# Editing a minibinder against a phospholipase D family protein

Target, a phospholipase D family protein from the Terrabacteria group (possibly a single domain): MDSESLFHAPDEGKIGFRLPRNEEIYEEVVVNGILLASRRIWIATANLKDLHIKRGRRYLPILEVFDALASSGVEIRLIHSGVPSRPFQESLRRCRNLLDGGMEMLVCPRVHFKMVVVDGKAAYSGSANFTGAGMGVKGKDKRNFELGFWTDLPPLVEELSRIFDRAWCGEECGRCRRRSFCPAPID

Starting design, a 63-residue minibinder: MQRTVYYRLPPPDDPRFAAGQEDFLAFAEPLRARFRPRGYRAEVKYYIARDGAQVNKLIFIPR

Modelled complex:
Amino acid sequence: MDSESLFHAPDEGKIGFRLPRNEEIYEEVVVNGILLASRRIWIATANLKDLHIKRGRRYLPILEVFDALASSGVEIRLIHSGVPSRPFQESLRRCRNLLDGGMEMLVCPRVHFKMVVVDGKAAYSGSANFTGAGMGVKGKDKRNFELGFWTDLPPLVEELSRIFDRAWCGEECGRCRRRSFCPAPID
Amino acid sequence: MQRTVYYRLPPPDDPRFAAGQEDFLAFAEPLRARFRPRGYRAEVKYYIARDGAQVNKLIFIPR
């Protein structure tokens, strides 16, 4: 389960540009990215499920960590197209700092890209949804085969941030041909 | 100046949720029509309340 970066910029102690696969997405994007956020976490996904992480010997829903991060002032935004799984909804209800506006959400049926931007400084995009099989701590025999990129190169992070922000602000909604089944139209 | 109207739906896993979404859209449309000629655009975001209900934020933002 070793991974080699196809590209690594020579910046000191930085990500550069990496192509994590499978469990590497969990280790690099989740453990060494999302879980270390200090300012903001922006997530876009098609499918949204209750992914779990490992802390020491314990497995827990990632939302418990989001709860602590929100308590510390981290801004959390989540765009999804599919209905959040029941386990996701159950975990969310136990997360007092995510409730009542601590995590703001947008449903957009047209979002199919899977994206994570951490602190405006690192960004992922690729095949993996925000699910246990895509990004969670599942074993190699239970997880999906996934591929993506993970980068801290400023021009790329800025572009992904802009793409997220356009969806968040509804740039395409004025002429959207899917409004008839949109639960959250933006003008 | 931004204005936000909060609209409460049943919990997302409640059997009444789909009807609640339809009721929300019917509730929102007259407000959107009233604000649009005044130069506002509308956004819809949501959060989950402590009792599990979905709270939609209908946000009117000056263009």

The site included the target's strand residues His80 and Glu104 to Cys108, a helical face bearing Gln89, Leu92 and Arg93, the loop around Asp100, and the tail from Pro183 to Asp187. The binder's second strand ran across it, making backbone hydrogen bonds from Ala42, Tyr46 and Ile48 to target Asp187, Met105 and Asp100, respectively. The binder's helix faced the tail.

All structures and binding effects described here were computed, and none were measured. Each trial edited the binder and was compared with the best design so far.

## Trial 1: p.Glu43Leu/p.Ile48Gln

With p.Glu43Leu/p.Ile48Gln, predicted affinity was essentially unchanged, and the starting design stayed. On the second strand, Leu43 lay against target Cys169, whereas glutamate had touched target Ile186. Gln48 preserved isoleucine's contacts with target Leu92 and Leu99 and its backbone hydrogen bond to target Asp100, suggesting that this position could accept a polar side chain.

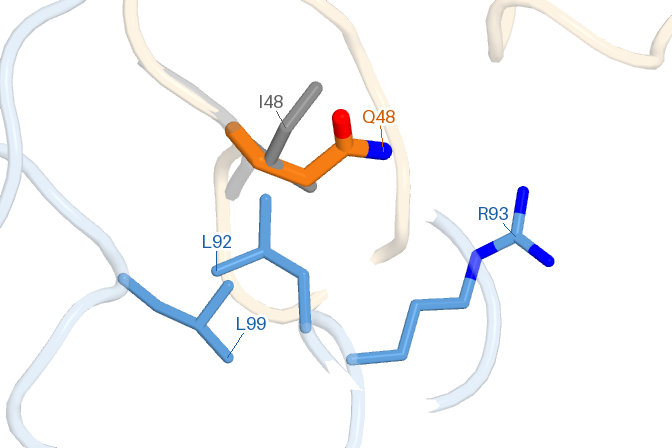
The p.Ile48Gln edit near target Leu92, Arg93 and Leu99, with the old side chain gray, the new one orange and target residues blue. The close-ups each come from a single predicted structure, whose polar contacts are dashed; the text counts only contacts that most of the models share.

## Trial 2: p.Tyr46Val

The calculation strongly disfavored p.Tyr46Val, and it was dropped. In the middle of the second strand, tyrosine had hydrogen-bonded to target His80 and rested against both that residue and target Met105. The variant could not be placed reliably on the target. Valine suits a strand, but it probably lacked the reach and polar tip needed here.

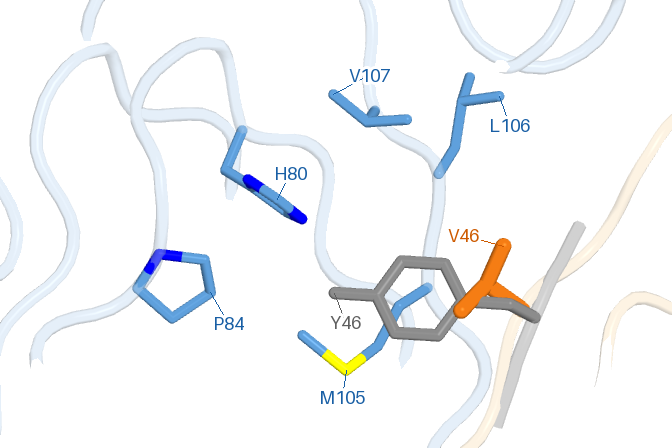
The p.Tyr46Val variant laid onto the earlier pose, with target His80, Pro84, Met105, Leu106 and Val107.

## Trial 3: p.Gln21Ile/p.Glu43Ser

The pair p.Gln21Ile/p.Glu43Ser left the modelled interaction about as strong as before and was not kept. In the helix, Ile21 settled against target Pro183, which glutamine had only grazed. The short Ser43 nearly lost contact with target Ile186, and binder Tyr46 no longer packed against target His80. Gains and losses may have cancelled, or each may have mattered little.

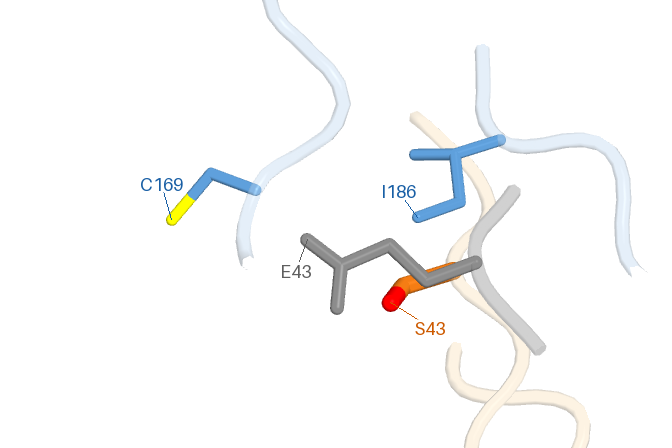
The p.Glu43Ser edit with target Cys169 and Ile186.

## Trial 4: p.Asp13Trp/p.Tyr46Trp

Predicted affinity fell steeply with p.Asp13Trp/p.Tyr46Trp, so both edits were discarded. No dependable binding pose emerged. Tryptophan could not supply the salt bridge that Asp13, in a binder loop, had made with target Arg93. At position 46 it retained aromatic character but lacked the hydroxyl likely to have engaged target His80. Either edit could have been responsible.

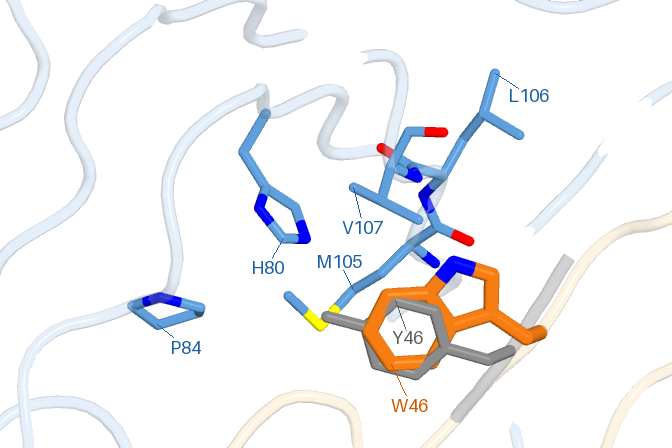
The p.Tyr46Trp edit among target His80, Pro84, Met105, Leu106 and Val107.

## Trial 5: p.Ala42Glu/p.Tyr46Gln

Under p.Ala42Glu/p.Tyr46Gln, the modelled interaction got much weaker, and the variant was set aside. Its placement on the target was uncertain. Ala42 had bonded through its backbone to target Asp187, so glutamate may have brought like charges together. Gln46 could form hydrogen bonds but offered no ring to lay against target His80 and Met105.

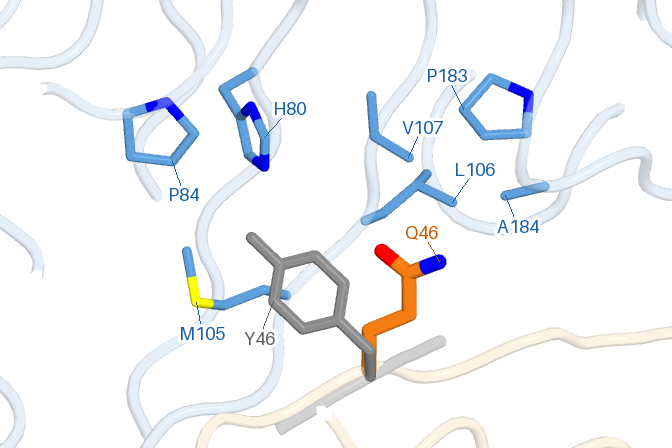
The p.Tyr46Gln edit laid onto the earlier pose, with target His80, Met105, Val107 and nearby residues.

## Trial 6: p.Tyr46Val/p.Tyr47His

The combination p.Tyr46Val/p.Tyr47His was heavily disfavored by the calculation, leaving the starting design in place. Binder Tyr47 had covered target Asp100 and Gly101, but the variant gave no trustworthy pose for comparison. Valine at position 46 had already had this effect alone, so little could be learned about the histidine.

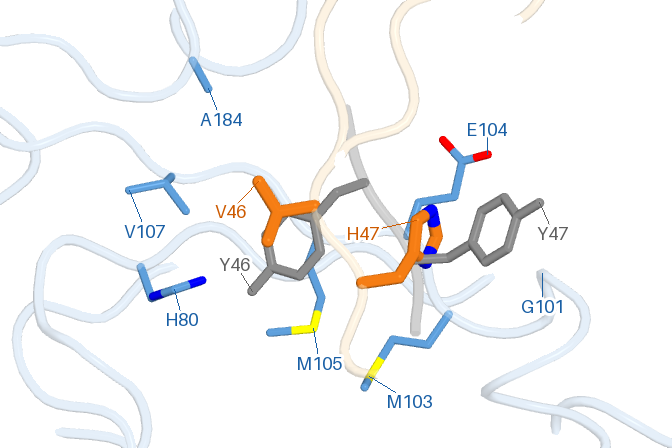
The p.Tyr46Val/p.Tyr47His edits with target His80, Gly101, Met105 and neighboring residues.

## Trial 7: p.Gln21Thr/p.Tyr47Trp/p.Ile48Pro

Predicted affinity decreased with p.Gln21Thr/p.Tyr47Trp/p.Ile48Pro, and none of the edits was retained. Thr21 made closer contact with target Pro183, while Trp47 kept target Gly101 but lost Asp100. Pro48 still touched target Leu92 and Leu99, yet the backbone hydrogen bond to target Asp100 disappeared. Proline has no amide hydrogen to donate and fits strands poorly, making it a plausible cause, though it was not tested alone.

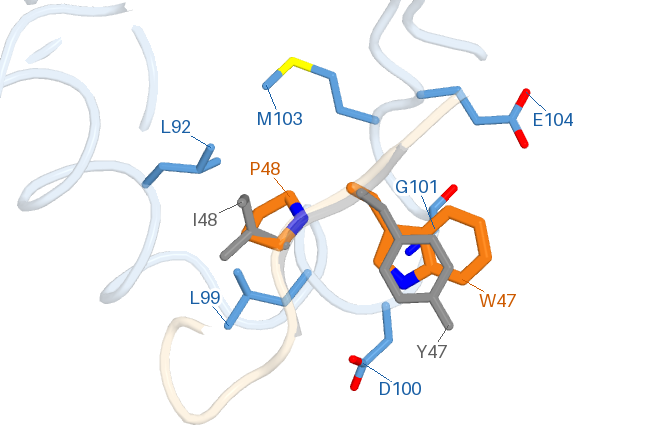
The p.Tyr47Trp/p.Ile48Pro edits with target Leu92, Leu99, Asp100 and Gly101 among the residues drawn.

## Trial 8: p.Gln21Asn/p.Val44Arg/p.Ile48Phe

With p.Gln21Asn/p.Val44Arg/p.Ile48Phe, predicted affinity rose, and this became the best design so far. Binder Val44 had touched only target Ala184. Arginine kept that contact, reached target Ile186 and hydrogen-bonded to the backbone of target Val107 and Ala184. Its long chain and polar tip appeared well suited to linking the target's strand and tail.

Phe48 kept the backbone bond to target Asp100 and the contact with Leu92, while exchanging target Leu99 for Met105. Asn21, like glutamine, only brushed target Pro183. Elsewhere, binder Phe24 met target Ala184, and binder Arg32 traded its salt bridge with target Asp187 for a hydrogen bond to that residue's backbone. The gain could not be assigned to any one edit.

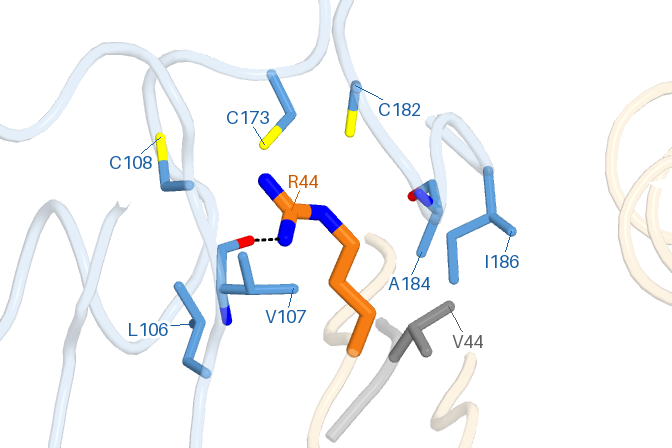
The p.Val44Arg edit with target Leu106, Val107, Ala184, Ile186 and nearby cysteines.

## Trial 9: p.Arg36Leu/p.Leu58Trp

The modelled interaction got weaker with p.Arg36Leu/p.Leu58Trp, which was not carried forward. In the helix, Leu36 could only rest against target Asp187, where arginine had formed a salt bridge. On the third strand, Trp58 added target Ala184 to leucine's contact with Ile186, but binder Phe24 lost Ala184. The salt bridge from binder Asp13 to target Arg93 also vanished. The extra bulk apparently did not make up for the lost charge pairing.

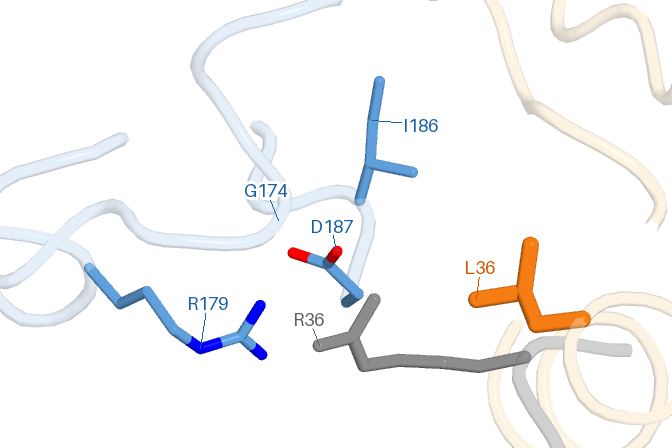
The p.Arg36Leu edit with target Gly174, Arg179, Ile186 and Asp187.

## Trial 10: p.Arg3His/p.Tyr47Phe

The calculation favored p.Arg3His/p.Tyr47Phe, and both edits joined the best design so far. Position 3, on the first strand, had no lasting contact with the target before or after. Phe47 covered target Asp100 and Gly101 as tyrosine had, suggesting that the hydroxyl was dispensable here. The contacts did not explain the gain.

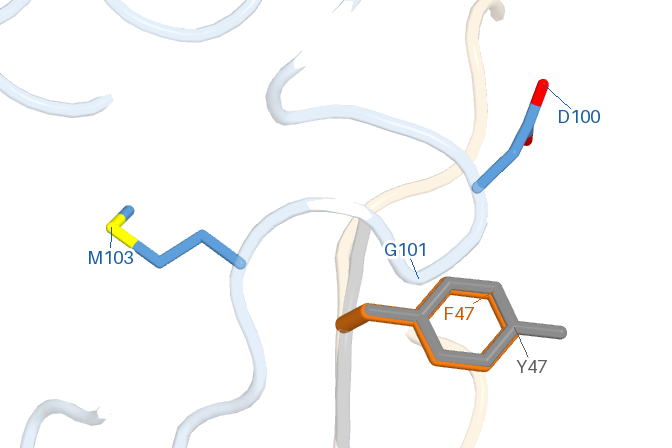
The p.Tyr47Phe edit with target Asp100, Gly101 and Met103.

## Trial 11: p.Leu58Met

Predicted affinity increased with p.Leu58Met alone, and the edit was kept. Methionine touched target Ile186 just as leucine had, and its flexible, unbranched chain may have fitted there more easily. Farther away, binder Asp13 gained backbone hydrogen bonds to target Arg86 and Gln89 while losing a salt bridge to Arg86. How those shifts related to the edit was unclear.

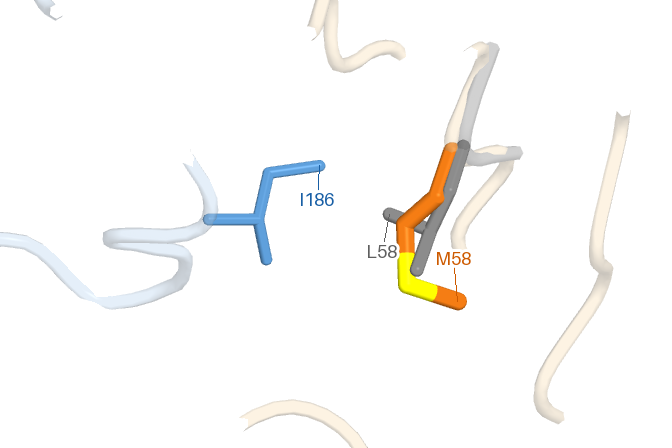
The p.Leu58Met edit beside target Ile186.

## Trial 12: p.Arg32Asn

After p.Arg32Asn, predicted affinity fell, so arginine stayed. From the helix, it had lain against target Arg179, Ile186 and Asp187 and hydrogen-bonded to the backbone of Asp187. The shorter asparagine scarcely reached the target's tail. Binder Arg36 and Arg44 also lost their hydrogen bonds to the backbone of target Gly174 and Val107, respectively. Arginine's reach seemed to outweigh any repulsion from target Arg179.

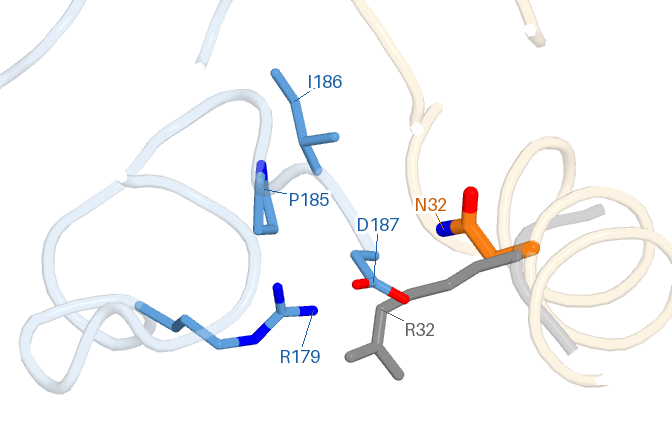
The p.Arg32Asn edit with target Arg179, Pro185, Ile186 and Asp187.

## Trial 13: p.Leu25Val/p.Arg36Trp

The edits p.Leu25Val/p.Arg36Trp brought a large decrease in predicted affinity and were dropped. In the helix, Val25 maintained leucine's contact with target Pro185. Trp36 lay against target Asp187 but lost both the salt bridge to it and the hydrogen bond to the backbone of target Gly174. Binder Asp13 also lost its backbone bonds to target Arg86 and Gln89. Together with trial 9, this suggested a preference for positive charge at position 36, although neither trial isolated it.

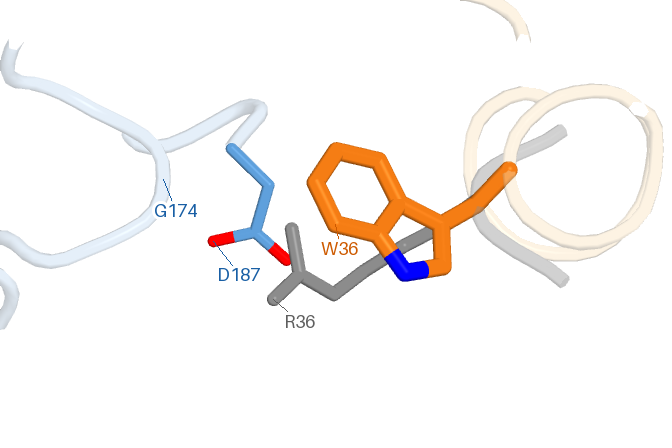
The p.Arg36Trp edit with target Gly174 and Asp187.

## Trial 14: p.Pro11Tyr

The single edit p.Pro11Tyr was disfavored by the calculation and not adopted. This loop proline had only skimmed target Gln89 and Arg93, whereas tyrosine lay against Arg93. Elsewhere, binder Lys45 exchanged packing on target Glu104 for Leu106, which binder Arg44 lost. The added contact did not account for the decline; proline's rigidity may have helped shape the loop.

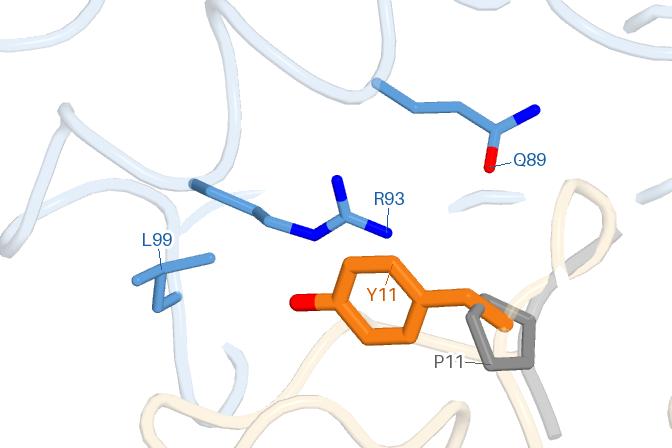
The p.Pro11Tyr edit with target Gln89, Arg93 and Leu99.

## Trial 15: p.Lys57Tyr

With p.Lys57Tyr, the modelled interaction got far weaker, and lysine was retained. From the third strand, it had formed a salt bridge with target Glu104. Tyrosine touched and hydrogen-bonded to the same glutamate, but a neutral hydroxyl was probably a poor substitute for the charge. Binder Asp13 again lost its backbone bonds to target Arg86 and Gln89, which may have contributed.

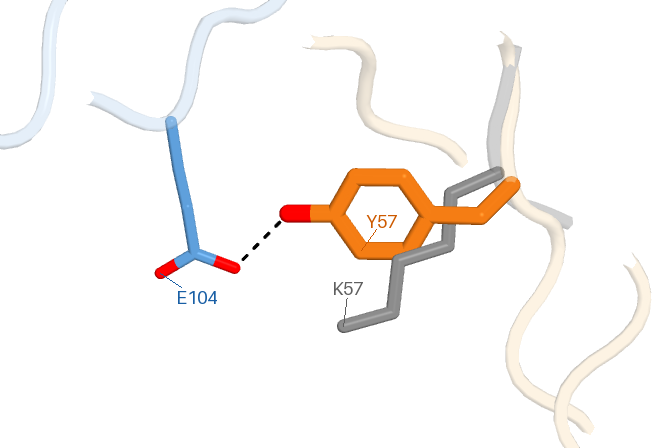
The p.Lys57Tyr edit beside target Glu104.

## The final design

The best design overall came from trial 11 and carried p.Arg3His/p.Gln21Asn/p.Val44Arg/p.Tyr47Phe/p.Ile48Phe/p.Leu58Met. Its predicted affinity was far above the starting design's, and its interface was modelled with confidence.

Final sequence: MQHTVYYRLPPPDDPRFAAGNEDFLAFAEPLRARFRPRGYRAERKYFFARDGAQVNKMIFIPR

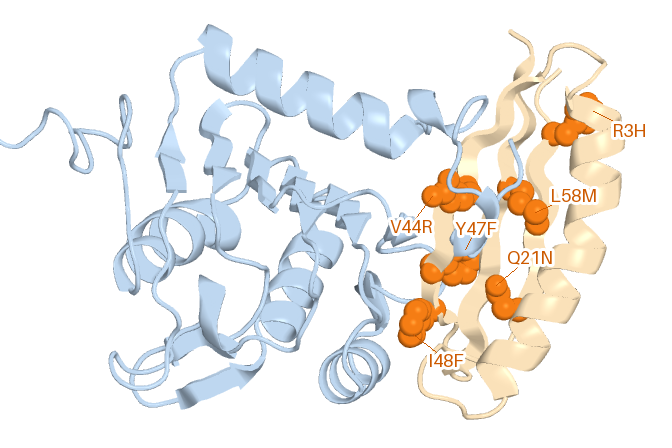
The final complex, with the target pale blue, the binder pale orange and side chains that differ from the start shown as orange spheres.

## What this target wants from a binder

The predictions favored a binder strand anchored by backbone hydrogen bonds to target Asp100, Met105 and Asp187. At its center, binder Tyr46 supplied a ring and hydroxyl beside target His80; every variant that replaced it lost a reliable pose. Around it, the favored design had Arg44 reaching the backbone of target Val107, Phe47 over target Asp100 and Gly101, and Phe48 against target Leu92, though each arrived with other edits.

The calculations also favored positive side chains facing the target's acidic groups: binder Lys57 at Glu104 and Arg36 at Asp187, with the unedited Arg50 pairing with Asp100. The target's tail suited a long arginine at binder position 32 and a flexible methionine at 58. Binder positions 21 and 43 appeared more tolerant.

The predictions argued against replacing Tyr46, trading salt bridges for neutral contacts, shortening Arg32, swapping Pro11 for tyrosine and, less certainly, putting proline at position 48.